The target was phosphoribosylglycinamide formyltransferase from Kordia: MKKIMFLVSGNGGTLKFIVEASKLLNTPFEVVAVIADRNCGASDYATQQHIATKIFDFKKDGWQQLSEELQQVQPDIVITTIHKIIPKLVLDLIPDNFINLHYSLLPAFKGFIGMKTVQEAKKKNVQLIGATAHYVNEHVDEGKIISQCVYAVDWNQEITMIYDVIFKNACITLYNALYIIANFETTSGHVEIQHNEKIMYHPPLRFNSQKFNTTFWSKIN

The starting binder was a nanobody (VHH) of 125 residues: EVQLVESGGGLVQPGGSLRLSCAASGFDVLYQIIAWFRQAPGKEREGVSGIRPLTGREYYADSVKGRFTISSDNAKNTVYLQMNSLRPEDTAVYYCARVIRFSRGHPRASEADYWGKGTLVTVSS

Predicted structure:
Amino acid sequence: MKKIMFLVSGNGGTLKFIVEASKLLNTPFEVVAVIADRNCGASDYATQQHIATKIFDFKKDGWQQLSEELQQVQPDIVITTIHKIIPKLVLDLIPDNFINLHYSLLPAFKGFIGMKTVQEAKKKNVQLIGATAHYVNEHVDEGKIISQCVYAVDWNQEITMIYDVIFKNACITLYNALYIIANFETTSGHVEIQHNEKIMYHPPLRFNSQKFNTTFWSKIN
Amino acid sequence: EVQLVESGGGLVQPGGSLRLSCAASGFDVLYQIIAWFRQAPGKEREGVSGIRPLTGREYYADSVKGRFTISSDNAKNTVYLQMNSLRPEDTAVYYCARVIRFSRGHPRASEADYWGKGTLVTVSS
């Protein structure tokens, strides 16, 4: 069982994905704590799931409180969806164990938050988009890359559809990063290329992503 | 199956050098922390050095800084410990281990999930 701590600011789509994917695939990941910088959809979801949830004020003593929480919880992995510069002092408590998910093929479009990354790609008429799961260091979006996905984008589609596609593909990219870090493999020979051959995940997926069907995604909202 | 196989131990005179190897199978060392621990007779196992190849982060115990160098060859899925200027107090069984995280900047034995069988290093005149 690998212990995951989430740092969150938003609606909790990524948090919900990890919780529900781990149930669906019976993967030994457990979200043991959710730390938020505000009341948000992610913190509400965590409370409803009976996951330990705390809200810290990072303008005051939030980084000190996070440092204490890291020592008490001792997570194996920290997933951050807070786009704040984490102080080096905090990172050094568990160096190279903080992971971020970015909605671009880093290093392209580093520094943008959330779906603004996709909006910037549209402005430049980028033809290939994707997502990057990477280690966090003290420099924004500059830590070593663990896994990525890439696919061709159709900017003529509704922007909300484009956001939905990149969100789903990014979640799968992050989950693959977790498998890689935790050194989980599928049972022998279960690494499959998706039937939708227009997307590439690299390193290759270590789980059957076809199990994430319409019913599954409806749980994520 | 995860396996870690140490090699390169032996008898060496004080001031000599040895290179230990940790060959890994069943996982990719690139994404993990691989660390060397040692246990001298009658003593507790102690951390010597560690590396996360992907980020390049390295750890050295104070007693070996400047004398030991850790490195990886990711194509061979192998981690090396170059031990120079060896001293009698470096005599120990050296173990390779996989560790999930650096705690406060160093690997801890309590956080290792796989261990090799060890290789004996004897530094004696």
């Amino acid at each position: 069982m690998k212990k995951i701590m989430f740092l969150v600011s938003g609606n909790g789509g990524t948090l919900k994905f990890i919780v529900e994917a781990s149930k669906l695939l019976n993967t030994p990941f457990e979200v043991v704590a959710v730390i938020a910088d505000r009341n948000c959809g992610a913190s509400d979801y965590a409370t409803q799931q009976h996951i330990a949830t705390k809200i810290f004020d990072f303008k005051k003593d939030g980084w000190q409180q996070l440092s204490e929480e890291l020592q008490q919880v001792q997570p194996d992995i920290v997933i951050t969806t807070i786009h704040k510069i984490i102080p080096k002092l905090v990172l050094d408590l568990i160096p190279d164990n903080f992971i971020n998910l970015h909605y671009s093929l880093l290093p392209a479009f580093k520094g943008f938050i959330g779906m603004k990354t996709v909006q910037e790609a549209k402005k430049k008429n980028v033809q290939l988009i994707g997502a990057t799961a990477h280690y966090v260091n003290e420099h924004v979006d500059e830590g070593k890359i663990i896994s990525q996905c890439v696919y061709a984008v159709d900017w003529n589609q509704e922007i909300t559809m484009i956001y939905d596609v990149i969100f789903k593909n990014a979640c799968i990219t992050l989950y693959n990063a977790l498998y890689i870090i935790a050194n989980f493999e599928t049972t022998s020979g279960h690494v499959e290329i998706q039937h939708n051959e227009k997307i590439m995940y690299h390193p290759p997926l270590r789980f059957n992503s076809q199990k994430f069907n319409t019913t599954f995604w409806s749980k994520i909202n | 199956e995860v396996q870690l196989v140490e090699s390169g131990g032996g008898l060496v005179q004080p001031g000599g050098s040895l290179r230990l190897s940790c060959a890994a199978s069943g996982f990719d060392v690139l994404y993990q922390i691989i660390a060397w621990f040692r246990q001298a007779p009658g003593k507790e196992r102690e951390g010597v050095s560690g590396i996360r190849p992907l980020t390049g982060r390295e750890y050295y115990a104070d007693s070996v800084k400047g004398r030991f160098t850790i490195s990886s060859d990711n194509a061979k899925n192998t981690v090396y410990l170059q031990m120079n200027s060896l001293r009698p107090e470096d005599t120990a069984v050296y173990y390779c281990a996989r560790v999930i995280r650096f705690s406060r900047g160093h690997p801890r034995a309590s956080e290792a999930d796989y261990w090799g069988k060890g290789t004996l290093v004897t530094v004696s005149s």

In the starting complex, the nanobody's CDR1 loop lay against target I180, I181 and N183, at the end of a helix. CDR2 covered target P95, D96, N97, Y135 and K144, while CDR3 reached target D76, L93, P95 and N183. All structures and binding effects here were computed and would need confirming by experiment.

Residues are numbered sequentially along each chain, without an antibody numbering scheme. Every swap was made in the best binder so far, called the template.

The first mutant was G26R+Y31M, in CDR1, where G26 had grazed target N183 and Y31 had rested on target I180. Adding the pair was predicted to make binding weaker. No reliable pose emerged, and the template was kept. Losing the aromatic ring against I180 may have mattered, but neither swap was tested alone.

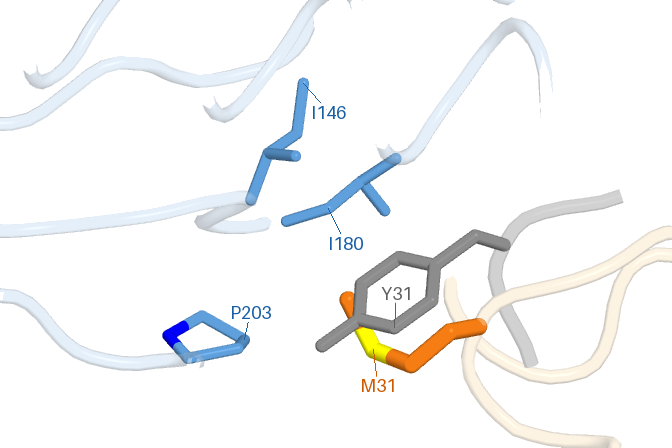
Binder Y31M near target I146, I180 and P203, with the old side chain gray, the new one orange and target residues blue. Dashes in these pictures mark polar contacts in a single prediction; the text counts only contacts that most of the models share.

R57W replaced a CDR2 arginine that lay against target P95 and D96 and formed a salt bridge with the latter. Once the swap was made, the modelled interaction was undermined. The mutant could not be placed with confidence and was set aside. Tryptophan offered surface but no positive charge, so the missing salt bridge was a likely cause.

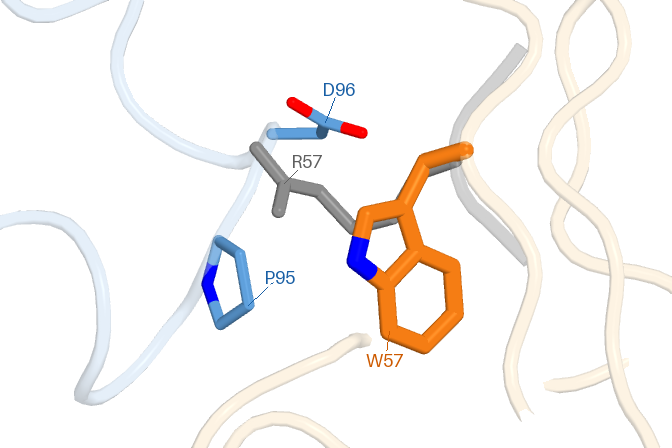
Binder R57W, laid onto the template's pose, with target P95 and D96.

R101K changed a CDR3 arginine that formed a salt bridge with target D76. With lysine introduced, the nanobody became a tighter binder in the prediction, and this mutant became the template. K101 kept the bridge and also settled against target P75, D76 and I94, while the backbone of binder I100 gained a hydrogen bond to target N97. The slimmer cation probably fitted this spot more closely.

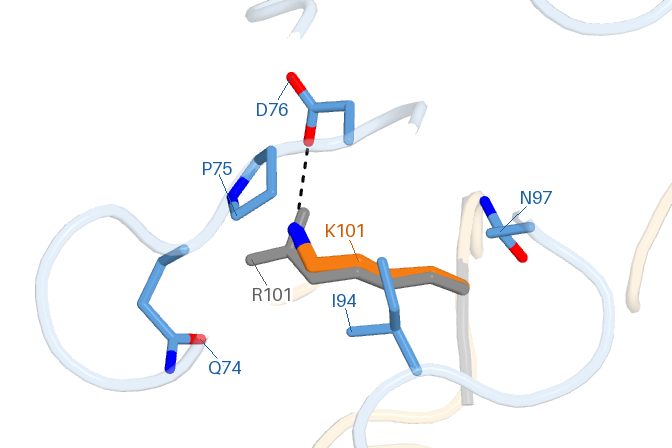
Binder R101K among target Q74, P75, D76, I94 and N97.

T55D altered a CDR2 threonine that hydrogen-bonded to target D96 and nestled against D96, Y135 and K144. The model suggested that this left affinity far lower than before. It gave no dependable pose, and the swap was dropped. A carboxylate in place of a hydroxyl donor would be expected to lose the hydrogen bond and repel D96.

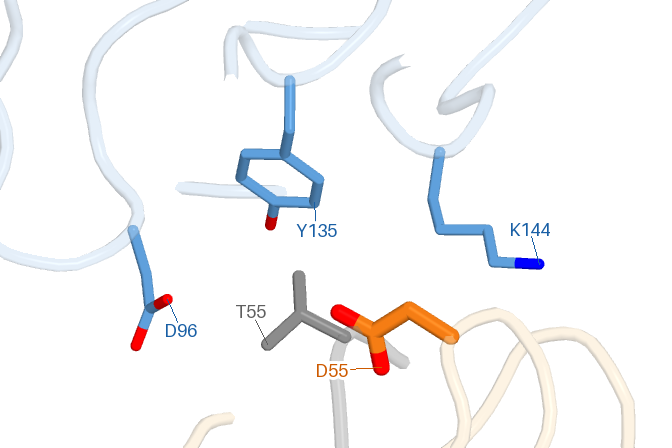
Binder T55D with target D96, Y135 and K144.

G26Q+I100F changed the glycine that grazed target N183 and a CDR3 isoleucine that touched target K2 and bonded through its backbone to target N97. For this pair, computed binding was about steady, and the template stayed. Q26 found no lasting contact. F100 spread over target K2, D76, I77 and A182, but binder K101 lost its close fit against target P75, D76 and I94, so one gain may have been paid for next door.

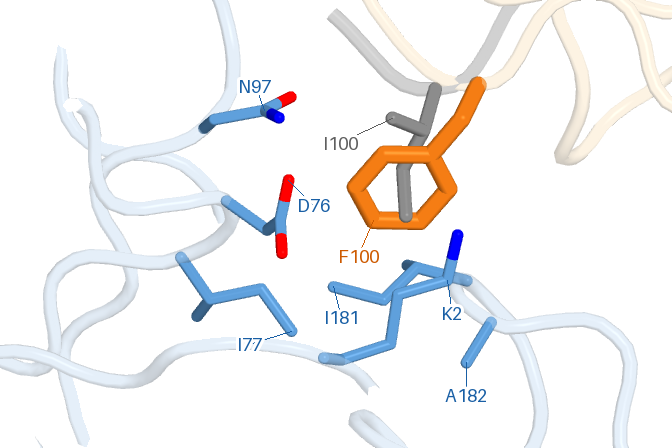
Binder I100F with target K2, D76, I77, N97, I181 and A182.

R98K replaced a CDR3 arginine that leaned on target N183. Predicted binding went up, and the swap joined R101K in the template. K98 only brushed target I181 and N183, but binder I100 now pressed on I181, and binder R52 lost its salt bridge to target D96. The smaller side chain may have let CDR3 settle differently, although its own contacts did not explain the gain.

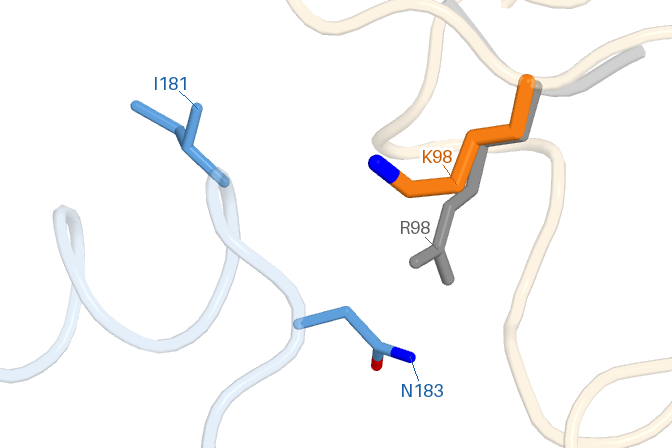
Binder R98K beside target I181 and N183.

Q32W changed a CDR1 glutamine that hydrogen-bonded to the backbone of target I180. Adding tryptophan here was predicted to make binding much weaker. The complex had no trustworthy pose, and the mutant was discarded. The bulky indole probably could neither reproduce the amide's hydrogen bond nor fit so near the target's main chain.

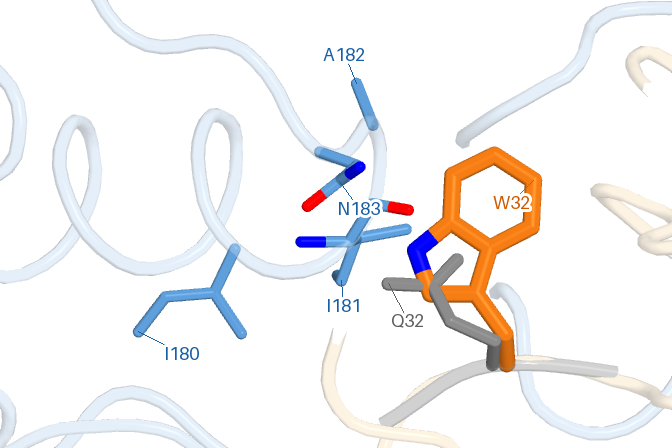
Binder Q32W with target I180, I181, A182 and N183.

F102I+S103F altered neighbours in CDR3, where F102 had rested on target P95 and S103 had skimmed target Q74 and L93. Once both swaps were made, the modelled interaction was strengthened, and both were carried forward. I102 made only glancing contacts, whereas F103 lay against target Q71, Q74 and I94. Binder Y59 took up contact with target P95. Binder K101 gained contact with target Q74 while loosening its hold on P75 and D76, and binder I100 lost its bond to target N97. Moving the ring along by one position plausibly gave it a broader surface to cover, though the swaps were not assessed separately.

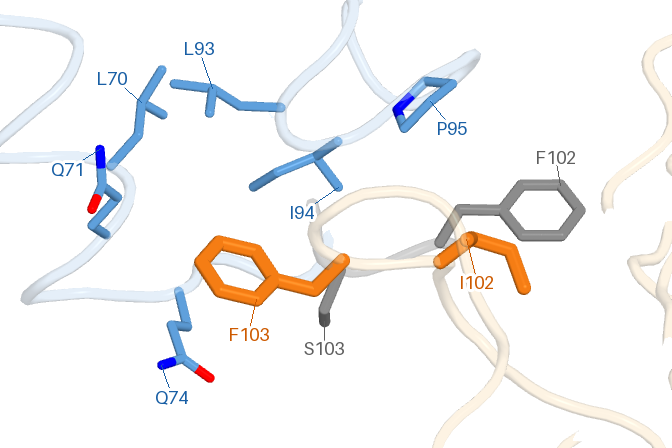
Binder F102I+S103F with target L70, Q71, Q74, L93, I94 and P95.

L54F enlarged a CDR2 leucine that sat against target Y135 and K144. With the ring introduced, the nanobody was predicted to be a far weaker binder, so leucine stayed. Yet F54 kept those contacts, reached target I145 and I146, and made a backbone hydrogen bond to K144. Elsewhere, binder F103 gained target L93, and binder R108 lost a hydrogen bond to target Q74. These changes did not account for so large a fall, a reminder that more contact need not mean a better fit.

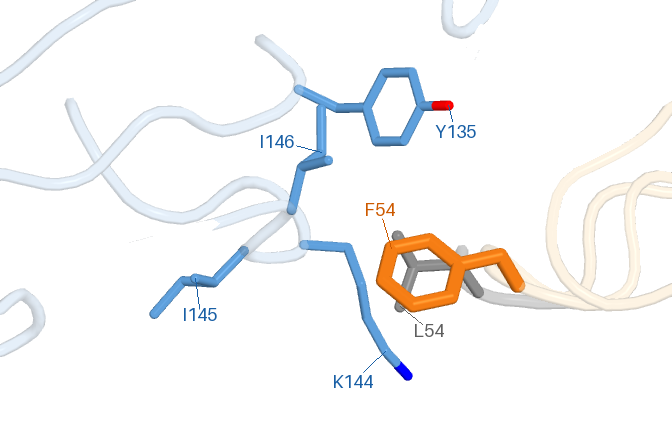
Binder L54F with target Y135, K144, I145 and I146.

F27Y+F103N changed two phenylalanines: F27, by then only just touching target N183, and F103, lying on target Q71, Q74 and I94. The model put affinity lower than before, and neither swap was kept. Y27 rested on N183, while N103 exchanged the ring's broad contact for a hydrogen bond to Q74. Amid other gains and losses, binder K101 let go of target Q74, and binder R104 lost its backbone pairing with target L93. Removing the CDR3 ring seemed the likelier cause, but F27Y could not be excluded.

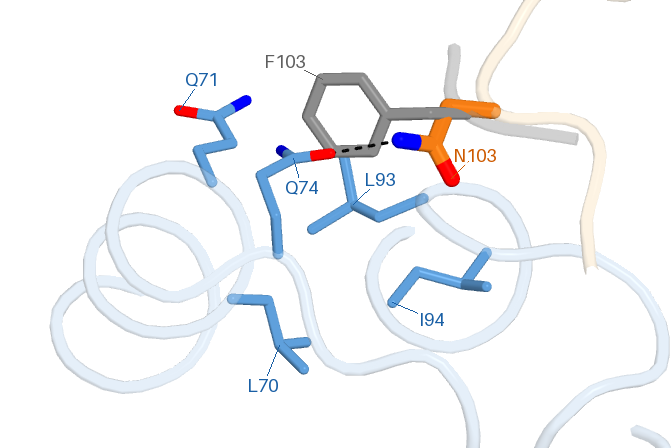
Binder F103N with target L70, Q71, Q74, L93 and I94.

G26T+R52K replaced a glycine that now had no stable contact and a CDR2 arginine that lay on target D96 and Y135, hydrogen-bonding to Y135 and the D96 backbone. For this pair, predicted binding was higher, and it entered the template. T26 found no regular partner, and K52 reproduced the arginine's contacts. The visible gains lay elsewhere, as binder F27 closed onto target N183 and binder K98 bonded to the backbone of target I181. A small adjustment of the loops was plausible, but it could not be assigned to either swap.

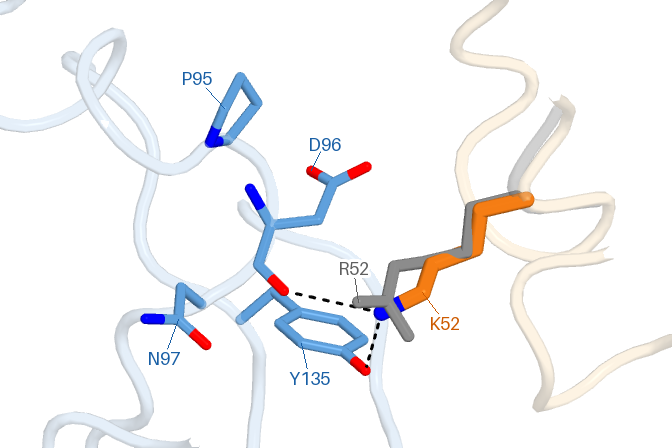
Binder R52K with target P95, D96, N97 and Y135.

T55N changed the threonine that bonded to target D96 and fitted against D96, Y135 and K144. Computed binding went down, and threonine was retained. N55 kept the hydrogen bond but no longer lay against Y135. Binder Y31 and F103 also lost contact with target P203 and I94, respectively. New hydrogen bonds from binder K52 and I100 to target N97 apparently did not make up for the poorer nonpolar fit.

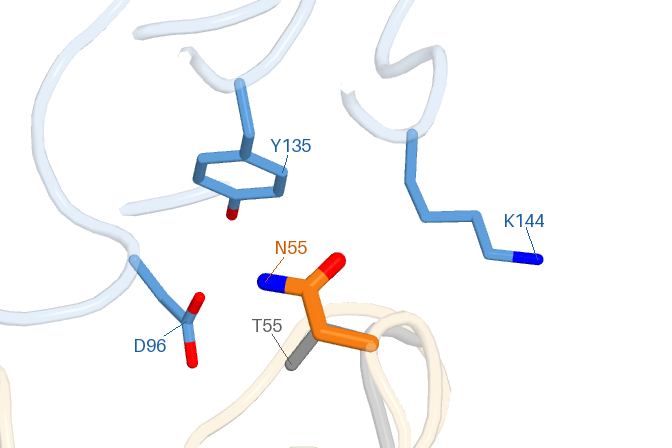
Binder T55N with target D96, Y135 and K144.

L54I put an isomer in place of the leucine resting on target Y135 and K144. Adding it was predicted to make binding little different, and the template stood. I54 held on to K144 but not Y135, and contacts elsewhere were both gained and lost. Set beside L54F, this suggested that the position tolerated a change in branching much better than a larger, aromatic group.

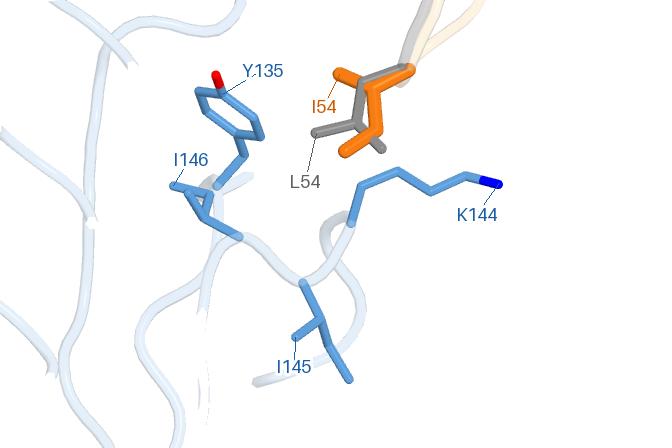
Binder L54I with target Y135, K144, I145 and I146.

I102N replaced an isoleucine that only skimmed target L93, I94 and P95. Once it was made, the computed interaction was undermined, and isoleucine remained. N102 touched the same residues just as lightly, but binder Y59 lost its contact with P95. A nonpolar side chain here may have supported neighbouring binder residues, or been cheaper to shield from water than an amide.

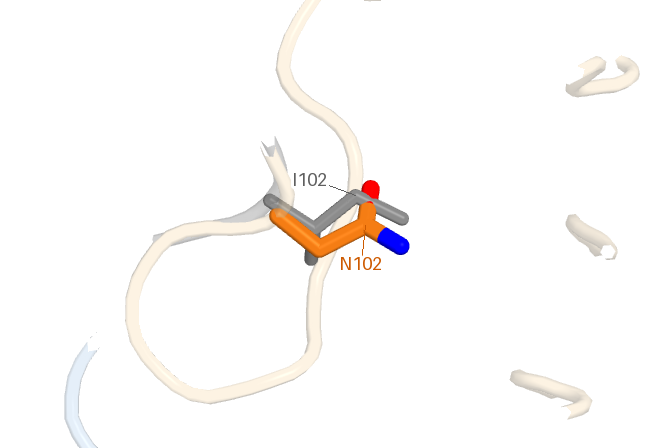
Binder I102N, with no target residue near enough to be drawn.

T55D was then made in the updated template, where T55 still bonded to target D96 and touched Y135 and K144. With aspartate introduced, the nanobody again became a far weaker binder in the model, and the swap was rejected. This time a pose was available: D55 lay against K144, with its negative charge close to that of D96. This supported repulsion as the explanation in both backgrounds.

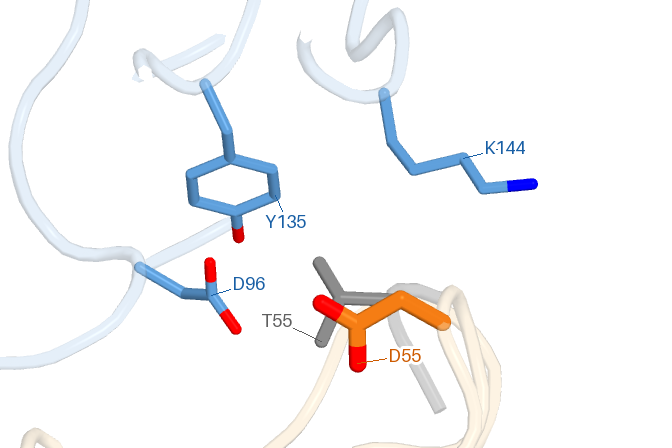
Binder T55D beside target D96, Y135 and K144.

T55N+E111D changed the same threonine, bonded to target D96, along with a CDR3 glutamate that sat near the like charge of target D76. The model suggested that the pair left affinity about where it was, so the template was unchanged. N55 again kept its hydrogen bond and lost target Y135, D111 remained near D76, and binder R104 gained contact with target L93. Since T55N alone had fared worse in this template, E111D may have offset it, perhaps because the shorter acid eased repulsion. It was not tested by itself.

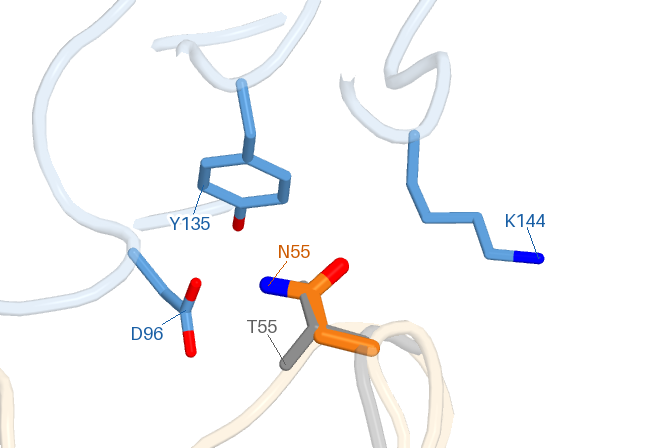
The binder's T55N swap beside target D96, Y135 and K144.

The best design overall was G26T+R52K+R98K+R101K+F102I+S103F, which was predicted to bind far better than the starting nanobody and had a confidently modelled interface. Its sequence was: EVQLVESGGGLVQPGGSLRLSCAASTFDVLYQIIAWFRQAPGKEREGVSGIKPLTGREYYADSVKGRFTISSDNAKNTVYLQMNSLRPEDTAVYYCAKVIKIFRGHPRASEADYWGKGTLVTVSS

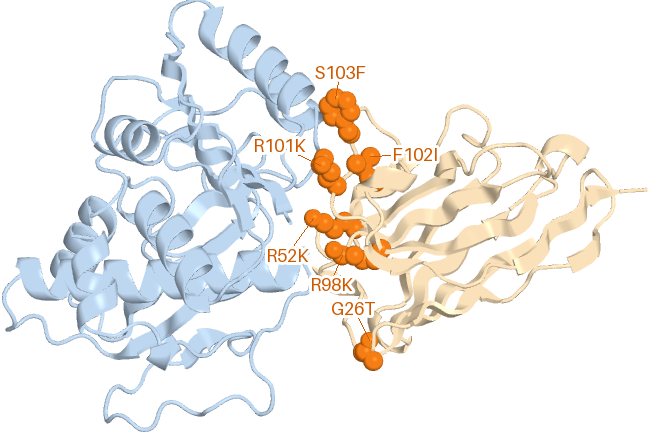
The whole final complex, with the target pale blue, the binder pale orange and side chains that differ from the start as orange spheres.

Taken together, the predictions favored a binder that met the target's two aspartates with positive charges and hydrogen-bond donors. Binder K52, T55 and R57 surrounded target D96, and binder K101 paired with target D76. Lysine was preferred to arginine at binder positions 98 and 101, whereas K52 was favored only as tested, together with T26. The preferred nonpolar arrangement had leucine or isoleucine at binder position 54, and I102 beside an F103 ring lying on target Q71, Q74 and I94. At the end of the target helix, binder Y31 covered I180, while binder Q32 and K98 bonded to the target's backbone.

The predictions argued most strongly against an acid at binder position 55, tryptophan at 32 and phenylalanine at 54. They also disfavored trading binder R57 for tryptophan, placing asparagine alone at 55 or 102, and the paired swaps that removed the ring at 31 or 103.